Side-chain edits in a minibinder against RNA polymerase subunit sigma-70

A surface that mixes oily side chains with lysines and arginines poses two problems at once: a binder has to shield the nonpolar groups from water while leaving the charges either solvated or paired. The target here, RNA polymerase subunit sigma-70 from Flavobacteriales, presents such a surface to a 64-residue helical minibinder. Every structure and binding effect described below is a computational prediction, not a measurement.

Target sequence: MDSVNEIPDEVLIKGMREGNHQMIQALYTQHYPMVRKLVIANSGSESEAKDVYQETIIVLYENIQTKGFNLTCKIRTYLYSVSRNIWLKELKKRIPQTTDLNDHKHFVDVNRDFDKHEEKQKRLDKIQLALEQIGEPCKSILTYFFFNRLTMEEIATKMGYTNADNAKNQKYKCFKRLKKLVLKVK

Starting binder: MLEEIWEDIKDYGGGTPSEISLFVIIHLMMNVDDEDPYDMDDEILETLEELNKLVKEEQKKALQ

The two are predicted to dock like this:
Amino acid sequence: MDSVNEIPDEVLIKGMREGNHQMIQALYTQHYPMVRKLVIANSGSESEAKDVYQETIIVLYENIQTKGFNLTCKIRTYLYSVSRNIWLKELKKRIPQTTDLNDHKHFVDVNRDFDKHEEKQKRLDKIQLALEQIGEPCKSILTYFFFNRLTMEEIATKMGYTNADNAKNQKYKCFKRLKKLVLKVK
Amino acid sequence: MLEEIWEDIKDYGGGTPSEISLFVIIHLMMNVDDEDPYDMDDEILETLEELNKLVKEEQKKALQ
């Protein structure tokens, strides 16, 4: 029973290398909202957000075609960074030579938004890492519940617990262990 | 619970289904005290489903 659909970064990258239209469209759909938010929040239009993201995808596509290219971060991180740089360059074109402090505030605001986004991403990464490290049966119980969205009755059947209440008690113990693990990781 | 997590996801610019699940886990860690063991399993599963629907709707709206 699968209740969660997600295309891993490696599958997206492979699809882009092969010119797979479905993977290219999935990339557009999956990550455009964050780029749109960046541009709109920072003096851009809907049309400019689409232009920024289209340019961002072209940069990725060209780099993927370069022999030996290896993405060392999540594709989301890469796309956000490229989009931020493209938009900052566009904002520089709009600022006259005799600018006031308000124009400098624009650049500060874009960088602050970038830092806040990276902090949220670090929090997500921390949980994901803890889930990979927590061990069985906790990894399976928490994955089935939070990521596959199985009911406790389904988890009890799948893992051989006596009933849903027993599985629920194990899940709560596992969640407490996850919380402690996350708090120990800086 | 739904509204607070949705605001965080919107501020993040949407997310994959796995990232949505991570946002829910973070919210529970920060806001549900071990001393207050309310049974929230059905609410959590409903919230996961609704957040995934909201993200898909935002993706469609953004692309027009």

In the starting model, the binder's second helix lies against target L124, I127, F146, F147 and F175. Its first helix reaches target R76 and K120, and its third covers target F145 and R149. Each candidate is made from the running best, initially this design, and compared with it. Edits always refer to binder residues.

Within the binder, the F23L/I44L/L45I change greatly decreases predicted affinity for the target. Binder L23 and L44 keep their predecessors' partners, but I45 holds only target F145, whereas L45 also reached R149 and T151. The pose shifts, and binder Y12 loses contacts with target R76. All three edits preserve nonpolar character, which suggests that side-chain shape matters here.

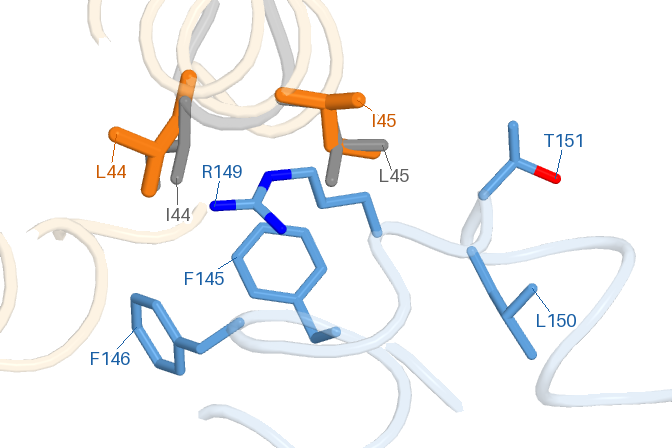
Binder edits L45I and I44L near target F145, R149 and T151, with old side chains in gray, new ones in orange and target residues in blue. Throughout, dashed lines are the polar contacts of just the one model drawn; the text follows the consensus of the predictions, so the two can differ.

What D11E/S18T/L63F does, in the model, is leave binding about as it was. Binder E11 keeps the salt bridge to target K120 but not to K37, T18 gives up the hydrogen bonds to target E6, and position 63 trades target T29 for Y28. The lost contacts appear dispensable, and the starting design stays.

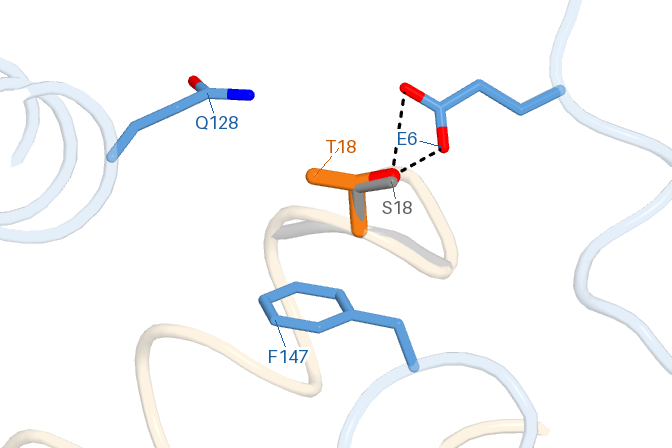
Binder edit S18T beside target E6, Q128 and F147.

The E19Q/I25F/L45G variant's predicted grip on the target is far looser than before. Neutral binder Q19 loses the salt bridge to target R76, and G45, having no side chain, leaves target F145, R149 and T151. The bulkier binder F25 exchanges target F147 for L178 as the pose shifts. Any of the three edits could be responsible.

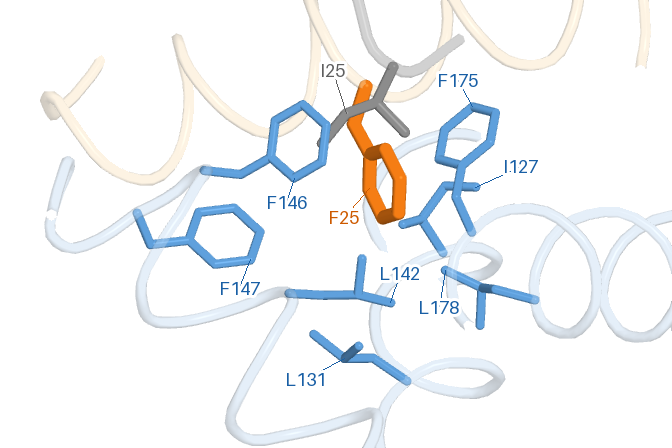
Binder edit I25F among target I127, F146, F147, F175 and L178.

Benchmarked against the running best, the D11N/Y12R/E19K variant ranks lower for predicted binding. Removing the two acids costs the salt bridges to target K37, K120 and R76. Binder R12 forms a hydrogen bond to target Q121 but keeps little of the tyrosine's packing, and the binder moves. Added positive charge plausibly suits this basic region poorly.

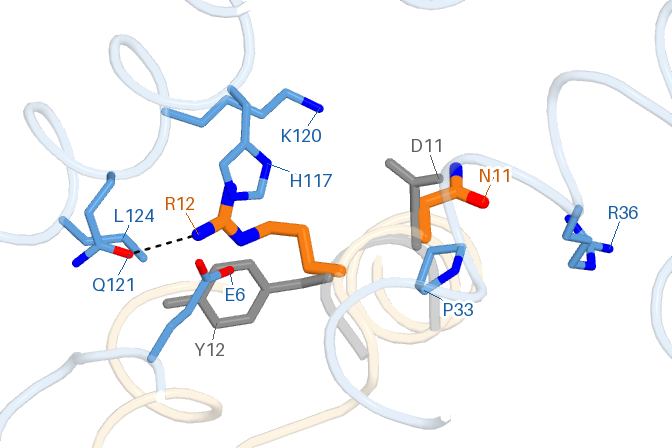
Binder edits Y12R and D11N near target P33, K120 and Q121.

For the binder carrying E19N/L22D/N52V, the computed association with the target is strongly disfavored relative to the running best. No reliable arrangement of the complex emerges, so the new contacts are unknown. Binder L22 previously lay against target L124, I127, Q128 and F147, where a short, charged aspartate would probably be costly to bury.

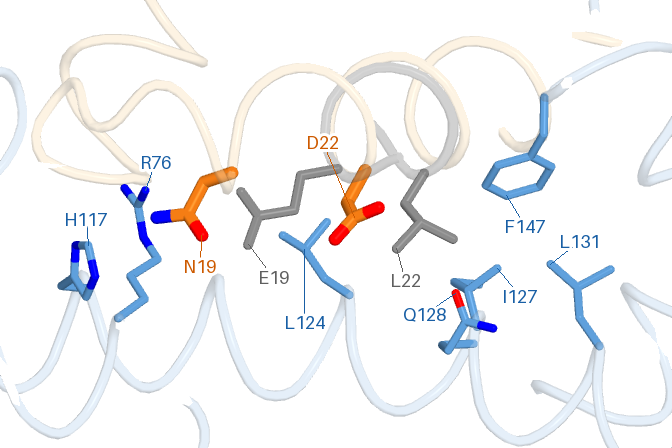
Binder edits L22D and E19N, overlaid on the earlier pose, with target R76, L124, I127 and F147.

S18E/S21A/N52I is expected to strengthen the complex with the target, and this candidate becomes the running best. The two serines' hydrogen bonds, to target E6 and the F146 backbone, disappear. Binder E18 still rests on target F147, A21 sits against both F146 and F147, and I52 leans on target R149, which the asparagine only grazed. New salt bridges join binder D34 to target K179 and binder E49 to target R149, although binder Y12 loses its hydrogen bonds to target R76. Better nonpolar packing may explain the gain, but no single edit is isolated.

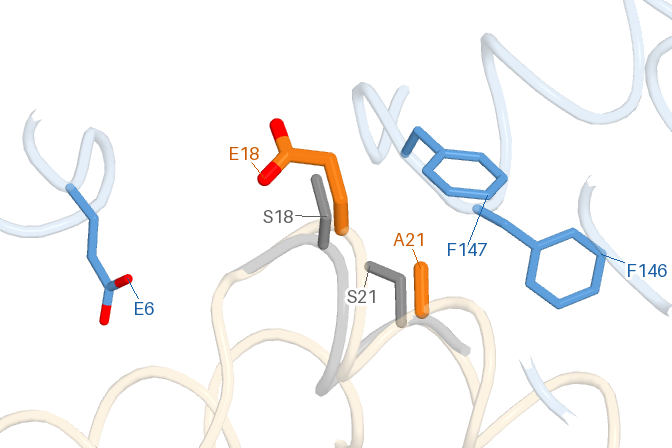
Binder edits S18E and S21A beside target E6, F146 and F147.

The D11S/E18D/D36E change does not appreciably alter the binder's predicted affinity and is not kept. Binder position 11 swaps a salt bridge with target K116 for a hydrogen bond with target K120, while D18 stays on target F147. Position 36 loses only a marginal contact with target Y172.

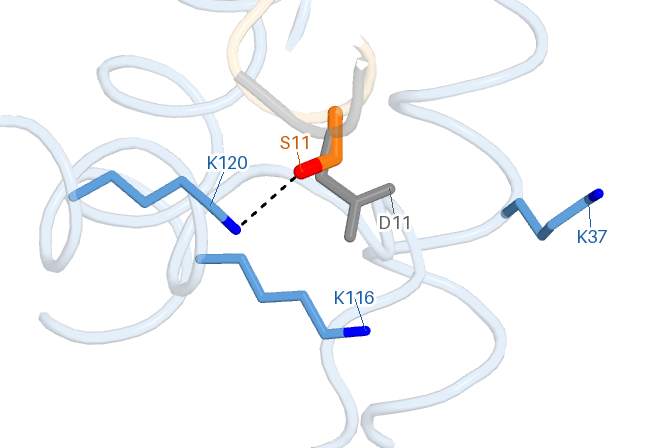
Binder edit D11S near target K37, K116 and K120.

What I26E/M29I/P37V does is boost predicted binding, and all three edits are carried forward. Binder E26 still contacts target I127 and now forms salt bridges with target K120 and R123, a sensible arrangement where a nonpolar patch meets a basic rim. Binder I29 keeps target F175, K179 and V182 and adds L183, giving up I127, L178 and a backbone hydrogen bond to K179. Binder V37 reaches target F175, where proline had no steady partner, and neighboring Y38 engages target K168 and N169. The benefit could come from any of these changes.

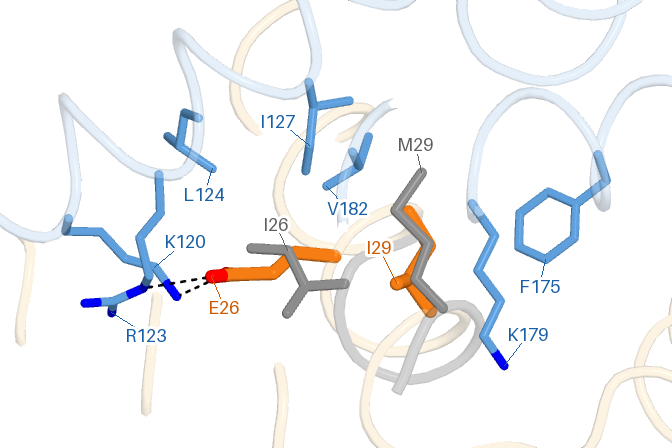
Binder edits M29I and I26E with target K120, R123, I127, F175 and K179.

The F23R/I29V/Y38V variant's modelled grip is about as tight as before, so the running best stands. Binder R23 keeps target L124 but loses K120, V29 no longer reaches target V182, and V38 retains only target Y172. The pose shifts, and new contacts, including a salt bridge from binder D11 to target K37, may offset the losses.

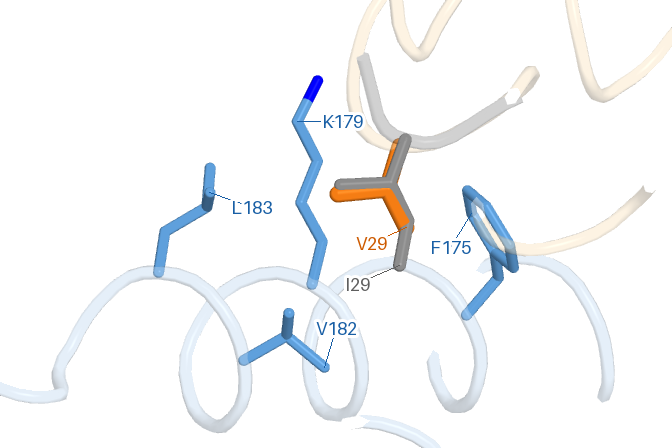
Binder edit I29V beside target F175, K179, V182 and L183.

Compared with the running best, the I25R/L28I/D39E variant ranks far lower for computed binding, and it cannot be placed on the target with confidence. Binder I25 previously sat among target I127, F146 and F147, and L28 against target F146 and F175. Forcing a long, charged arginine into that nonpolar cluster is a likely cause, though the other edits may contribute.

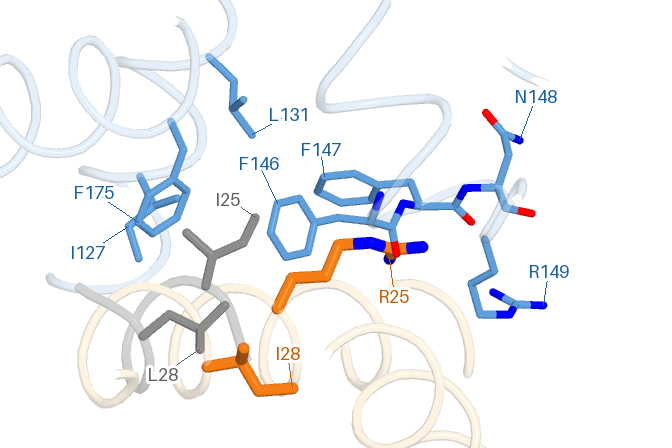
Binder edits I25R and L28I, overlaid on the earlier pose, with target I127, F146, F147 and F175.

For the binder carrying I25Y/D41W/I52L, predicted association is strongly disfavored, again without a dependable structure. Tyrosine may be too large for the space that binder I25 fills. Tryptophan adds bulk beside target F145 and M152 and removes the acid that paired with target K171, so there is more than one plausible cause.

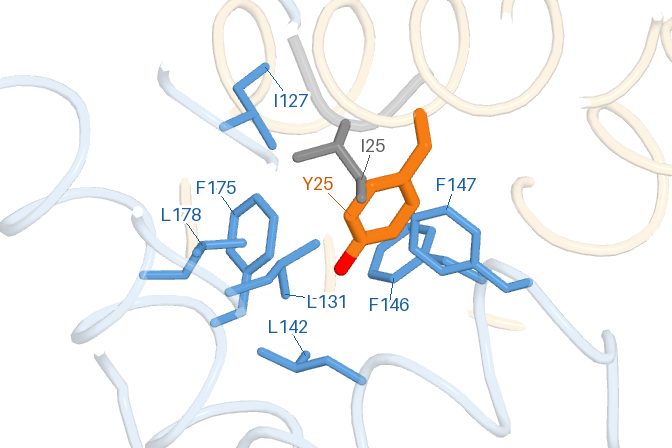
Binder edit I25Y, overlaid on the earlier pose, with target I127, L131, F146 and F147.

L22K/E26Y/I29M is expected to leave the complex about as stable as before, and it is not adopted. Binder K22 keeps the leucine's partners and hydrogen bonds to target Q128, its carbon chain apparently standing in for the leucine. Binder Y26 forfeits the salt bridges to target K120 and R123, while M29 regains target I127 and L178 and binder D8 pairs with target R123. Gains and losses may cancel.

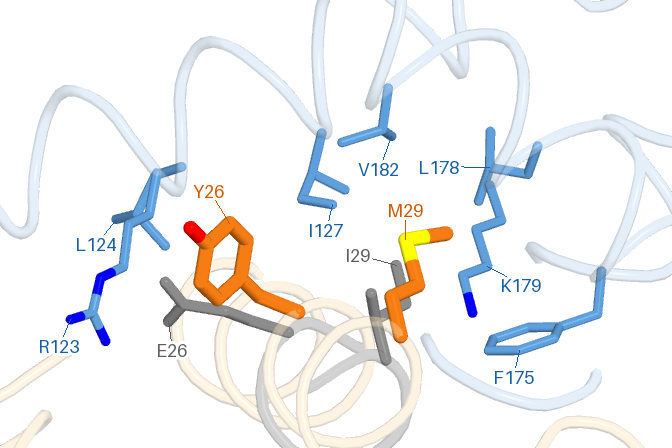
Binder edits I29M and E26Y near target R123, I127, L178 and K179.

Within the binder, the Y12F/L22Q/I44K change sharply decreases predicted affinity. Binder F12 loses the hydrogen bond to target Q121 yet packs more widely, and Q22 keeps the leucine's partners while bonding to target Q128, so neither clearly explains the drop. Binder K44 remains on target F145 and F146 but brings a positive charge close to target K171. That repulsion is the most evident suspect.

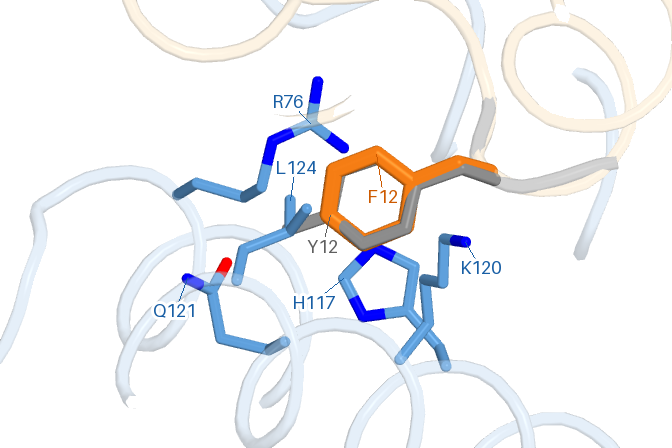
Binder edit Y12F among target R76, H117, K120, Q121 and L124.

What D8R/L28F/M30R does is reduce computed binding. Reversing the charge at binder position 8 removes its salt bridge to target K120, which also parts from binder E26. Binder F28 keeps target F175 but loses F146, and R30, replacing a barely engaged methionine, lies near the like charge of target R123. Both electrostatics and packing seem to suffer.

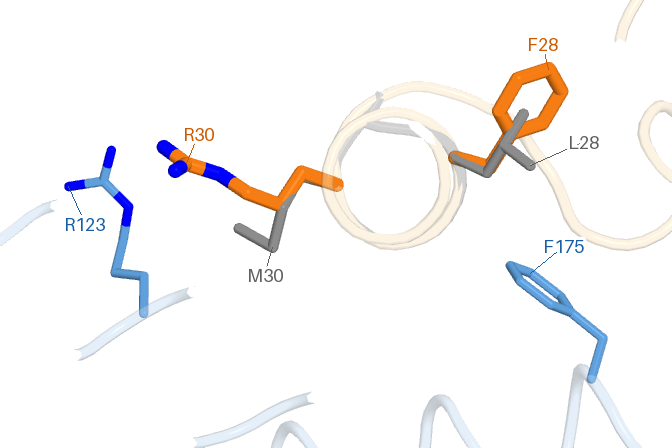
Binder edits L28F and M30R with target R123 and F175.

The D34E/D39E/A62V variant's predicted grip is essentially no tighter or looser than before, and the edits are dropped. Binder E34 preserves the contact with target K176 and the salt bridge to K179, suggesting that either acid serves. Binder E39 only brushes target K168, as the aspartate did, and position 62 still has no lasting partner.

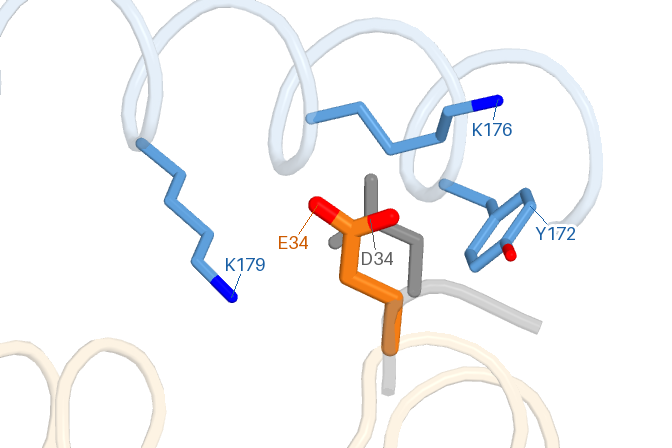
Binder edit D34E beside target Y172, K176 and K179.

Benchmarked against the running best, the E18D/A21V/L22F variant ranks lower for modelled binding. Binder V21 keeps target F146 and F147, and F22 extends to target Q128 and L131, but binder I25 loses target F147. The larger side chains may crowd their neighbor. Binder D18 also approaches the like charge of target E6, although that edit was tolerated in an earlier candidate.

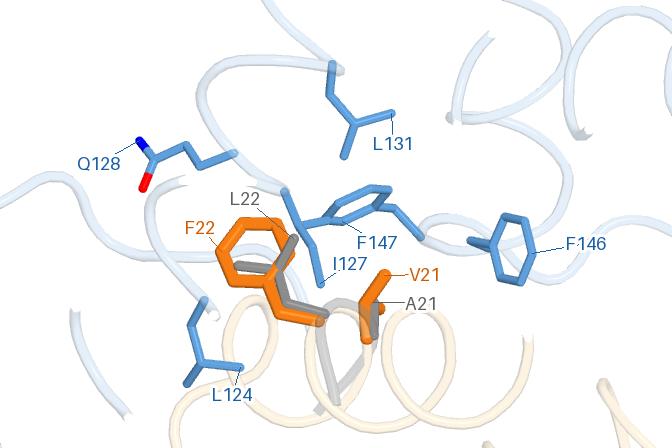
Binder edits L22F and A21V among target I127, Q128, L131, F146 and F147.

For the binder carrying F23M/I25K/A62R, association is predicted to be far less favorable than for the running best, and no trustworthy pose results. Positions 23 and 62 have each accepted another substitution without clear loss. Suspicion therefore falls on binder K25, which would put a charge among target I127, F146 and F147.

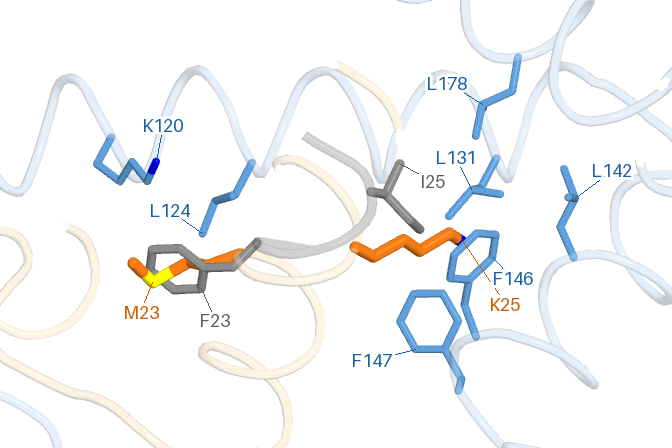
Binder edits I25K and F23M, overlaid on the earlier pose, with target K120, L124, F146 and F147.

The best design overall combines S18E/S21A/N52I with I26E/M29I/P37V. Its predicted binding is far better than that of the starting binder, and its interface is modelled with confidence.

Final binder: MLEEIWEDIKDYGGGTPEEIALFVIEHLIMNVDDEDVYDMDDEILETLEELIKLVKEEQKKALQ

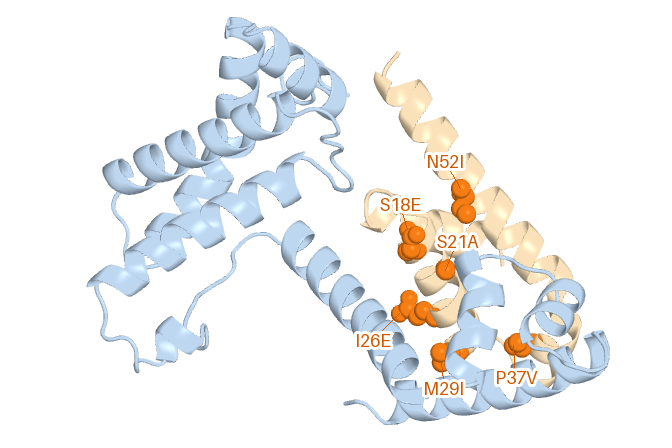
The whole final complex, with the target in pale blue, the binder in pale orange and the side chains that differ from the start as orange spheres.

The predictions favor a closely fitted nonpolar face on the binder's second helix: small A21 with aliphatic L22, I25, L28 and I29, together covering target L124, I127, F146, F147 and F175. Binder position 25 looks least forgiving, since every candidate with an aromatic or basic residue there fares far worse. Position 29 accepts several nonpolar side chains, and position 22 tolerates lysine in one combination. On the third helix, the models favor binder V37 against target F175, and binder I44, L45, L48 and I52 across target F145, F146 and R149.

Around this core, the predictions favor acids facing the target's bases: binder D8 and E26 at target K120, E26 also at target R123, D34 at target K179, D41 at target K171 and E49 at target R149. They disfavor positive charge near target R123 or K171, extra bulk or short polar groups in the core, and replacement of binder L45. Because every candidate carries several edits, these preferences for individual positions remain inferences.